# Editing a nanobody against an ABM domain-containing protein

The target is an ABM domain-containing protein.

Target sequence: MTISVIANIKAKSDQKETLEALLKSVIEPTLQEEGCLKYELYISENDSSRYFFLEEWRSREDLNIHLASDYIQSLFGNIQSLIESSDIVEIKKI

Starting nanobody, numbered sequentially along the chain: QVQLVESGGGLVQVGGSLRLSCVVSGSESILIIMGWYRQAPGKRREMVADILINGTANYAGSVKGRFTISRDNAKKTSYLQMNNVKPEDTGVYYCRLQDFQTYWGQGTQVTVSS

Backbone model:
Amino acid sequence: MTISVIANIKAKSDQKETLEALLKSVIEPTLQEEGCLKYELYISENDSSRYFFLEEWRSREDLNIHLASDYIQSLFGNIQSLIESSDIVEIKKI
Amino acid sequence: QVQLVESGGGLVQVGGSLRLSCVVSGSESILIIMGWYRQAPGKRREMVADILINGTANYAGSVKGRFTISRDNAKKTSYLQMNNVKPEDTGVYYCRLQDFQTYWGQGTQVTVSS
Repeated sequence: MTISVIANIKAKSDQKETLEALLKSVIEPTLQEEGCLKYELYISENDSSRYFFLEEWRSREDLNIHLASDYIQSLFGNIQSLIESSDIVEIKKI
Repeated sequence: QVQLVESGGGLVQVGGSLRLSCVVSGSESILIIMGWYRQAPGKRREMVADILINGTANYAGSVKGRFTISRDNAKKTSYLQMNNVKPEDTGVYYCRLQDFQTYWGQGTQVTVSS
């Protein structure tokens, strides 16, 4: 059973461009993970400092491998001071 | 919004055991790194243990072999099993949650008595 995820990340007002560059930098490595079925970055139409990842993973194990990977852990450390708020939620089609 | 609530602290005799729990509420977010830090009087807060979502755990050298961290992802809870406690384990234990941001609990006192 696949796992669907939405990440919602709000940049601090003066950090949008730096955050965007860092978020973009993990797209290609993530797409190369065997368990990654979808990994797309979006910006809110109503808030130009709010970003969304729409993700789909082959399994929960594969999602956990991604989240525990060195490059994602590095991303978390690098963006911590750049963001105002965030969440990463699992979702299910109803 | 996000709340981390510690429980299980208290008085324990040297050589004894104590189990701390931390429940995360107010967030539907995936809990990526959960951990425990402690602070003794007059000292700075130090890492005790953390555990990644995939179950990989890391320990401070001073507690390795005596403490075990675990997590229940469904219950949004982390546990710190403290065995063979020593006087130097006395302090306030803080639950930590890290995803893109870092969150702290209010702390729970652990006192090791001889």

All structures and binding outcomes here are predictions from modeled complexes, not measurements.

## Trial 1

What is the net effect on binding when the starting design receives I33G?

A predicted gain. In the binder's CDR1, Ile33 packs against target Gln73, whereas glycine makes no steady contact. Binder Asn54 now reaches target Asn64 and binder Gln98 hydrogen-bonds to target Gln80, although binder Ile30 and Gln101 give up some contacts. Removing the side chain may let the loops settle more comfortably. This variant becomes the incumbent, the design that later edits build on.

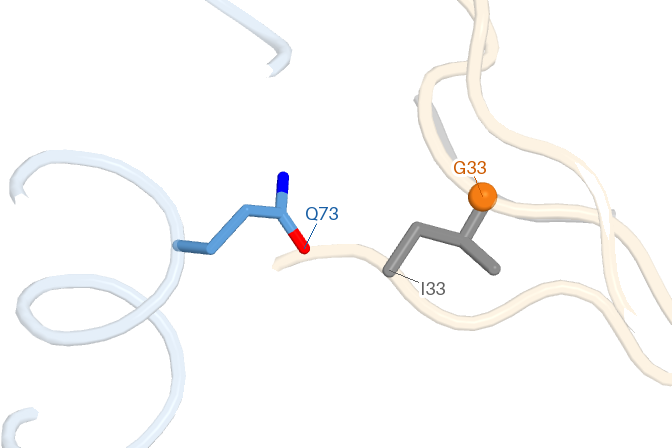
I33G beside target Gln73, with the old side chain gray, the new one orange and target residues blue. These views use one predicted model apiece and draw its polar contacts as dashes; the text counts only contacts that most of the models share.

## Trial 2

Do S29V, I30F and I32W raise binding?

They don't; predicted binding falls sharply. In the incumbent's CDR1, Ser29 and Ile30 hydrogen-bond to the backbone of target Ile88, on a strand, while Ile32 rests on the target's helical Leu67 and Phe76. The variant has no reliable pose. Two aromatic rings may crowd this area, but no edit is tested alone.

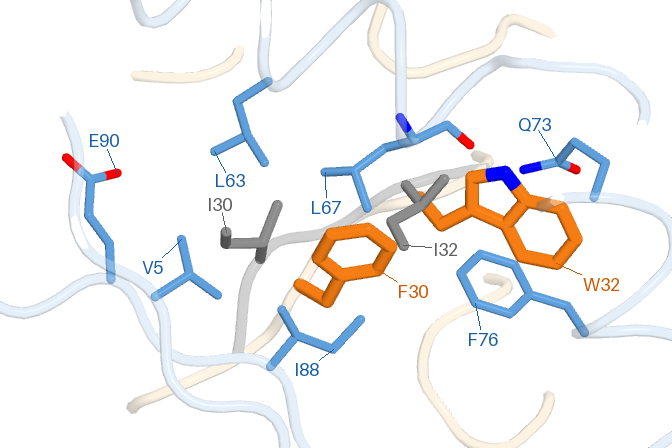
I30F and I32W laid onto the incumbent's pose, near target Leu67, Phe76 and Ile88.

## Trial 3

Do I53K, N54D and Q101R raise, lower or preserve binding?

They lower it greatly in the prediction. In the binder's CDR2, Ile53 and Asn54 lie along the target helix bearing Asn64, Leu67 and Ala68; in CDR3, Gln101 only grazes target Glu84. Arginine might seem a good partner for that glutamate, but no convincing complex forms. Placing charges against an uncharged stretch of helix is one possible cost.

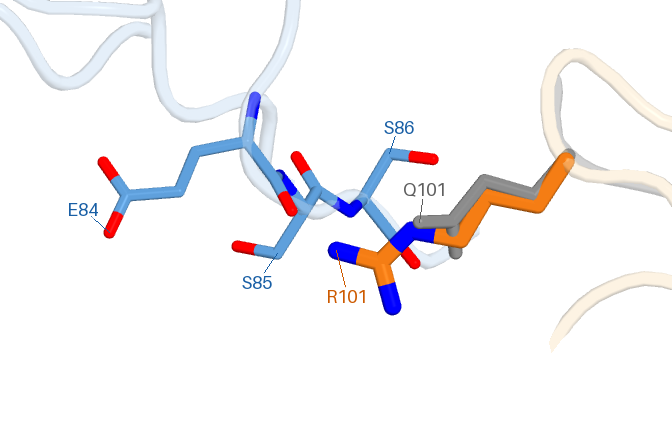
Q101R laid onto the incumbent's pose, near target Glu84, Ser85 and Ser86.

## Trial 4

Quick check on I32N, D99S and F100L: gain, loss or wash?

A large predicted loss. Binder Phe100 in CDR3 normally nestles among target Phe76, Ile79, Ile83, Ser86 and Ile88, while binder Asp99 hardly meets Phe76. The variant's placement is uncertain. Shrinking Phe100 while making binder Ile32 polar plausibly weakens the hydrophobic packing around target Phe76 from both loops.

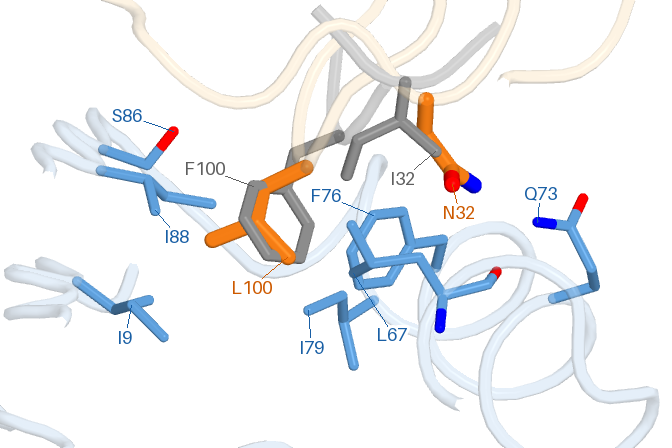
F100L and I32N with target Leu67, Phe76, Ile79 and Ile88.

## Trial 5

What is the net effect of S29T, I30V and F100Y?

A large net loss is predicted, with no dependable pose. The edits look conservative, yet they alter both binder residues that hydrogen-bond to target Ile88 and add a hydroxyl to binder Phe100 in largely nonpolar surroundings. Burying a hydroxyl without a partner is costly, though its part here cannot be separated.

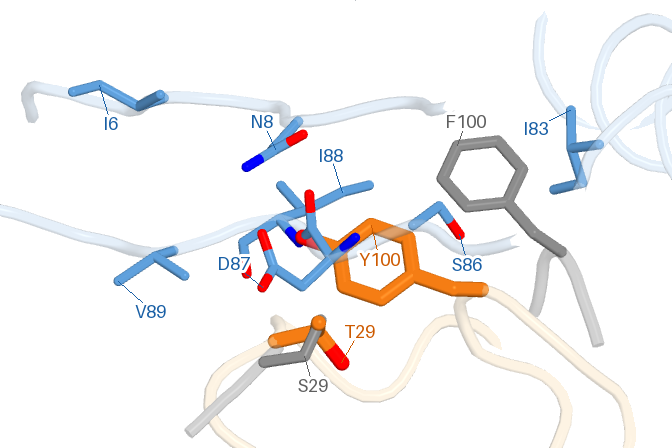
F100Y and S29T laid onto the incumbent's pose, near target Ser86, Asp87 and Ile88.

## Trial 6

Do E28D, I32L and D99L raise binding?

They don't; modeled binding drops steeply. Binder Glu28 only brushes target Ile88 and Val89, but the shorter Asp28 puts its negative charge near target Asp87, suggesting repulsion. Binder Ser29 stops packing on that aspartate, while binder Ile30 gains target Glu90. In the binder, Leu32 keeps isoleucine's partners and Leu99 finds no lasting contact.

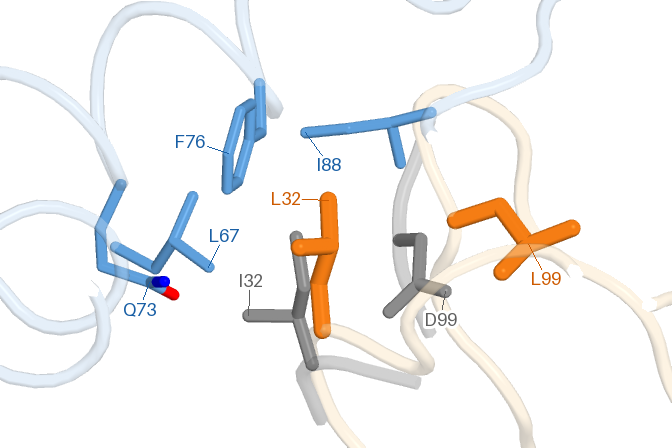
I32L and D99L with target Leu67, Gln73, Phe76 and Ile88.

## Trial 7

Does I32K raise, lower or preserve binding?

It lowers predicted binding severely, and the model cannot settle on a pose. Binder Ile32 covers target Leu67 and Phe76, neither of which can compensate a lysine's charge. Since this edit stands alone, it is good evidence that position 32 suits a nonpolar side chain.

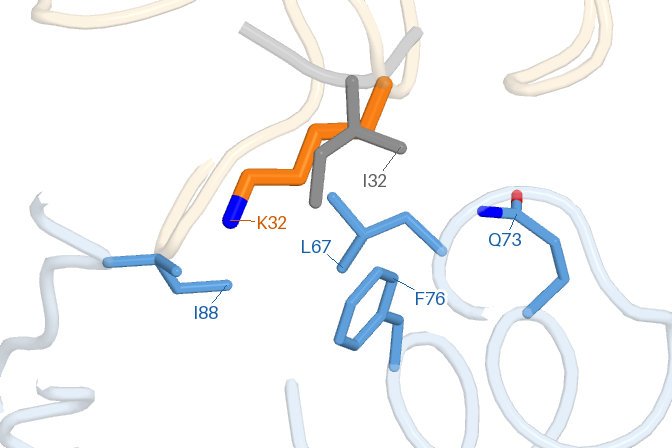
I32K laid onto the incumbent's pose, near target Leu67 and Phe76.

## Trial 8

Quick check on I53Y: gain, loss or wash?

A heavy loss in the model. Binder Ile53 fits against target Asn64 and Leu67, and with tyrosine no trustworthy pose emerges. A long, flat ring probably cannot reproduce the fit of a compact, branched side chain on this helix.

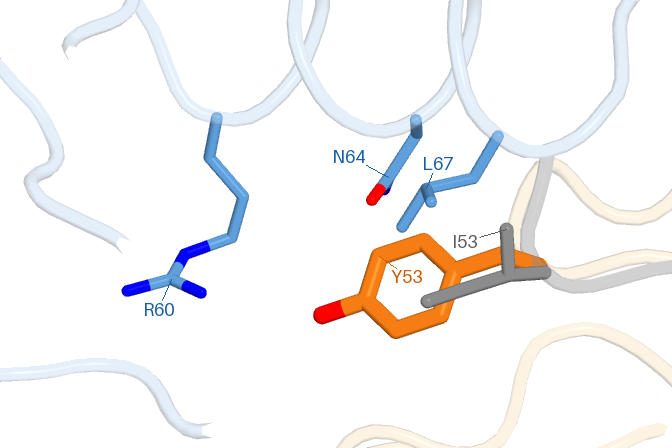
I53Y laid onto the incumbent's pose, near target Arg60, Asn64 and Leu67.

## Trial 9

What is the net effect of L52F, I53V and Q98L?

A large net loss in predicted binding, without a well-defined complex. The edits enlarge binder Leu52, which lies on target Ala68 and Gln73, and trim binder Ile53. Leucine also cannot make binder Gln98's side-chain hydrogen bonds, so the link to target Gln80 is probably lost. Any of these could contribute.

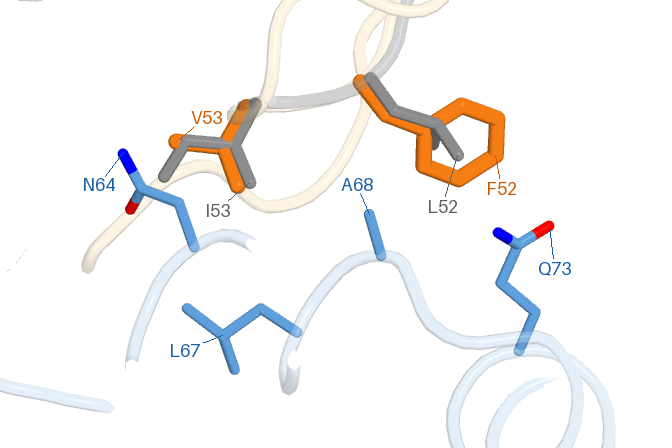
L52F and I53V with target Asn64, Leu67, Ala68 and Gln73.

## Trial 10

Does L52I raise binding?

It doesn't; it lowers the predicted binding. Binder Leu52 spans target Ala68 and Gln73, but isoleucine keeps only Ala68, and binder Asn54 slips off target Asn64. The two side chains have the same size and similar hydrophobicity, so the position of the branch appears to matter.

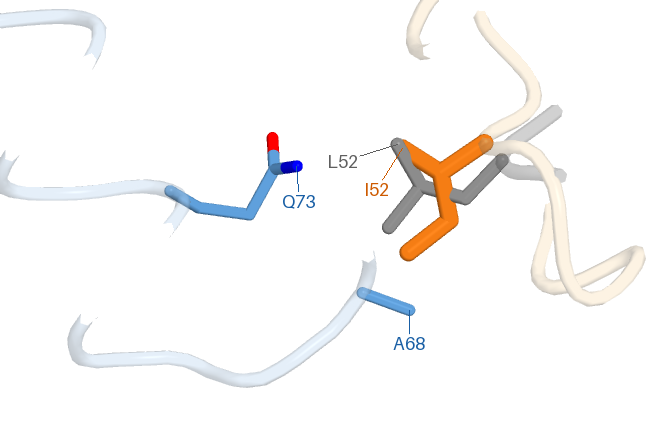
L52I with target Ala68 and Gln73.

## Trial 11

Do I30P, I32G and F100L raise, lower or preserve binding?

They lower it substantially, according to the model. Neither Pro30 nor Gly32 in the binder holds a steady contact: proline has no backbone NH to donate, and glycine has no side chain to pack. Binder Ser29 also lets go of the target strand.

Binder Leu100 still reaches target Phe76 and Ile88, and new contacts appear, including binder Leu31 on target Leu67 and binder Gln101 hydrogen-bonding to target Ser86. These apparently cannot replace CDR1's original grip. The incumbent still carries only I33G.

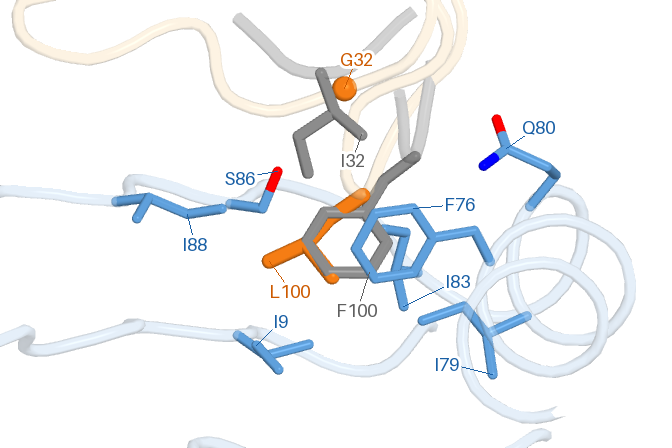
F100L and I32G with target Ile9, Phe76, Gln80 and Ile88.

## Trial 12

Quick check on I30R, L52G and I53N: gain, loss or wash?

A major predicted loss, with no credible pose. Binder Ile30 becomes charged beside target Ile88, while CDR2 gives up the nonpolar side chains lying on target Leu67 and Ala68. Hydrophobic packing is probably weakened at both strand and helix.

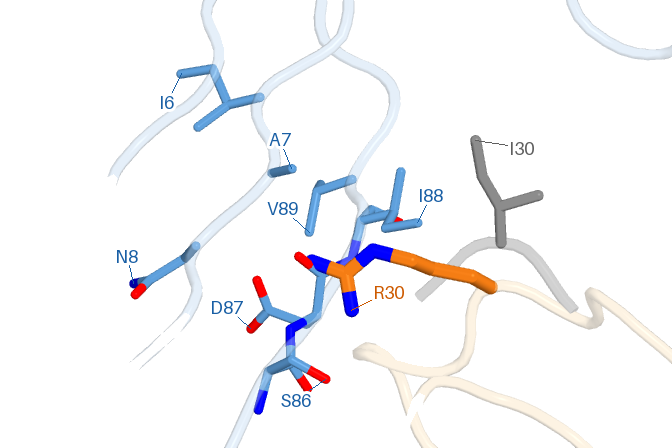
I30R laid onto the incumbent's pose, near target Asp87, Ile88 and Val89.

## Trial 13

What is the net effect of Q98R, D99N and T102E?

A large net gain in predicted binding. In the binder's CDR3, Gln98's hydrogen bond to target Gln80 gives way to one from the longer Arg98 to the backbone of target Gln73. Binder Glu102 packs against target Gln80, which threonine scarcely reached. Binder Asn99 remains peripheral but sheds a charge near target Phe76.

Elsewhere, binder Ser29 gains packing on target Ile88, binder Ile30 reaches target Val5, and binder Phe100 trades target Ile83 for Ala7. This suggests closer seating against the strands, though no single edit can be credited. All three join I33G in the new incumbent.

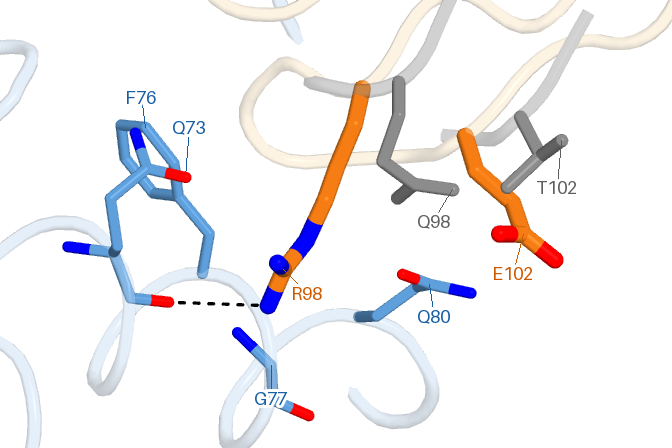
Q98R and T102E with target Gln73, Phe76, Gly77 and Gln80.

## Trial 14

Do E28G, S29R and N99T raise binding?

They don't; computed binding is far weaker. Binder Arg29 loses serine's packing and hydrogen bond, merely skimming target Ile88 and Val89, and forms no salt bridge with target Asp87. Binder positions 28 and 99 stay marginal, while binder Arg98 loses its bond to target Gln73. The lost hydrogen bonds are plausible causes.

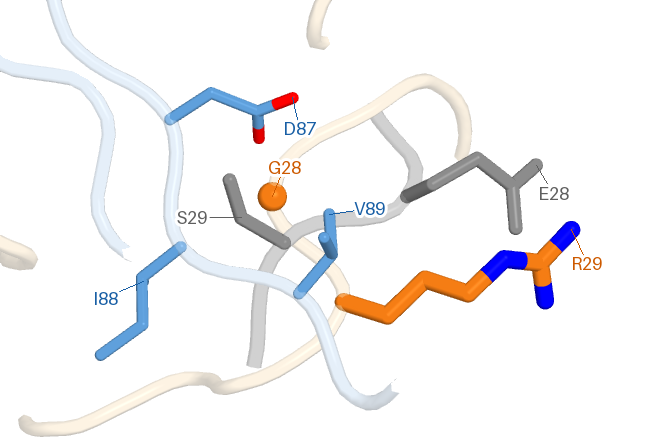
S29R and E28G with target Asp87, Ile88 and Val89.

## Trial 15

Does N54I raise, lower or preserve binding?

It lowers binding in the prediction. Binder Asn54 touches target Asn64 and Ala68; isoleucine keeps Asn64 but swaps Ala68 for Ile65. Binder Ile30 also loses target Val5. A small shift in seating may outweigh the new hydrophobic contact.

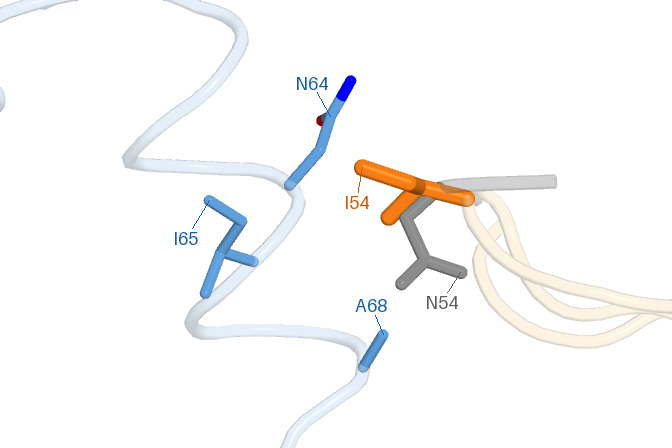
N54I with target Asn64, Ile65 and Ala68.

## Trial 16

Quick check on I32L, G33I and I53L: gain, loss or wash?

A steep predicted loss, and the pose is unresolved. G33I undoes the favorable edit of trial 1, while the leucines reshape the binder side chains that share target Leu67. Keeping these positions hydrophobic is apparently not enough, although the blame cannot be divided.

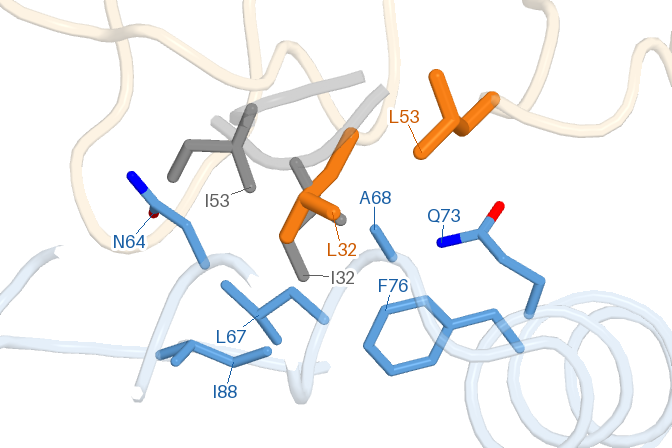
I32L and I53L with target Asn64, Leu67, Ala68 and Phe76.

## Trial 17

What is the net effect of S29Y, I32V and F100L?

A net loss is predicted. Binder Val32 retains target Leu67 and Phe76, and binder Leu100 keeps phenylalanine's partners except target Ala7. Binder Tyr29, however, makes only glancing contact and lacks serine's hydrogen bond, and binder Arg98 releases target Gln73. The smaller nonpolar residues seem able to occupy their sites, but the combination falls short.

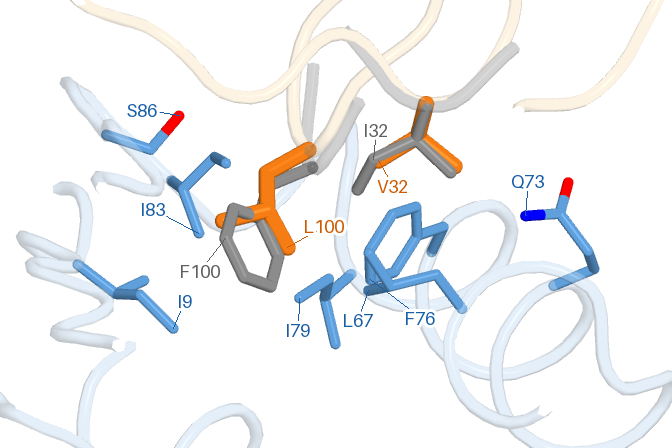
F100L and I32V with target Ile9, Leu67, Phe76 and Ile79.

## Trial 18

Does S29L raise binding?

It doesn't; predicted binding falls a long way. Binder Leu29 still touches target Asp87 but loses both the packing and the backbone hydrogen bond at target Ile88. Binder Ile30 picks up target Val89 and Glu90 without rescuing the design. Arginine and tyrosine also lacked that bond, which points to the value of serine's small hydroxyl-bearing side chain.

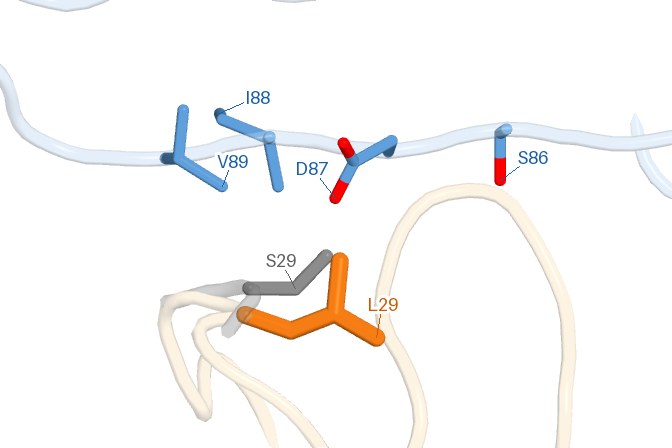
S29L with target Ser86, Asp87, Ile88 and Val89.

## Trial 19

Does I30N raise, lower or preserve binding?

It lowers the computed binding greatly. Binder Asn30 touches target Leu67 and hydrogen-bonds to target Glu90, but isoleucine's packing on target Val5 and Ile88 disappears, along with the backbone pairing. Binder Ser29 also leaves target Ile88 for Glu90. Isoleucine's side chain seems to hold the loop where those backbone bonds can form.

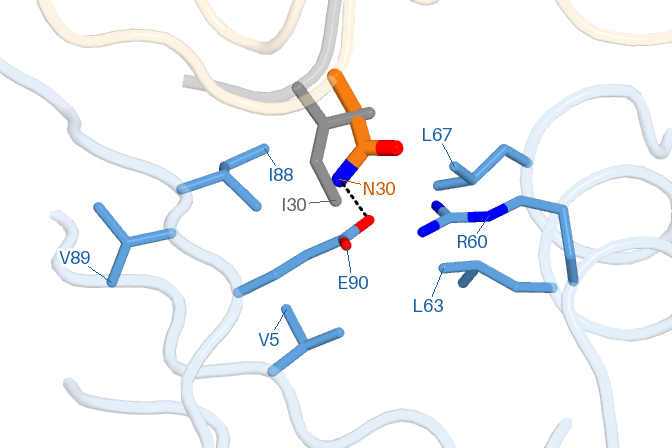
I30N with target Val5, Leu67, Ile88 and Glu90.

## What the target wants from a binder

The best design is that of trial 13, carrying I33G, Q98R, D99N and T102E. It is predicted to bind far better than the start, and its interface is modeled with confidence.

Final sequence: QVQLVESGGGLVQVGGSLRLSCVVSGSESILIGMGWYRQAPGKRREMVADILINGTANYAGSVKGRFTISRDNAKKTSYLQMNNVKPEDTGVYYCRLRNFQEYWGQGTQVTVSS

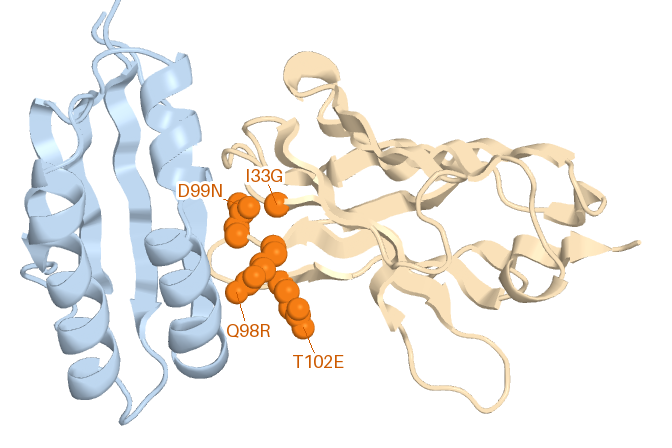
The final complex, with the target pale blue, the binder pale orange and side chains that differ from the start as orange spheres.

The predictions favor a binder that holds the target's strand at Ile88 while covering the nonpolar surface between strands and helices. In the binder's CDR1, that means a small hydrogen-bonding Ser29, a hydrophobic Ile30 on target Val5 and Ile88, a nonpolar Ile32 on target Leu67 and Phe76, and glycine rather than isoleucine at 33. In CDR2, they favor Leu52, Ile53 and Asn54, whose shapes suit the helical surface around target Asn64, Leu67, Ala68 and Gln73.

In CDR3, the favored design sets Phe100 among target Ala7, Ile9, Phe76, Ile79 and Ile88, though replacements were only tried alongside other edits. Polar residues surround it: binder Gln101 hydrogen-bonds to target Ser86, and binder Arg98, Asn99 and Glu102 are supported as a set, reaching target Gln73 and Gln80.

The predictions disfavor leucine at binder position 29, a polar residue at 30, a charge at 32, an aromatic ring at 53, and isoleucine at 52 or 54. More tentatively, they warn against negative charge near target Asp87. New contacts do not appear to make up for losing the hydrogen bonds to target Ile88.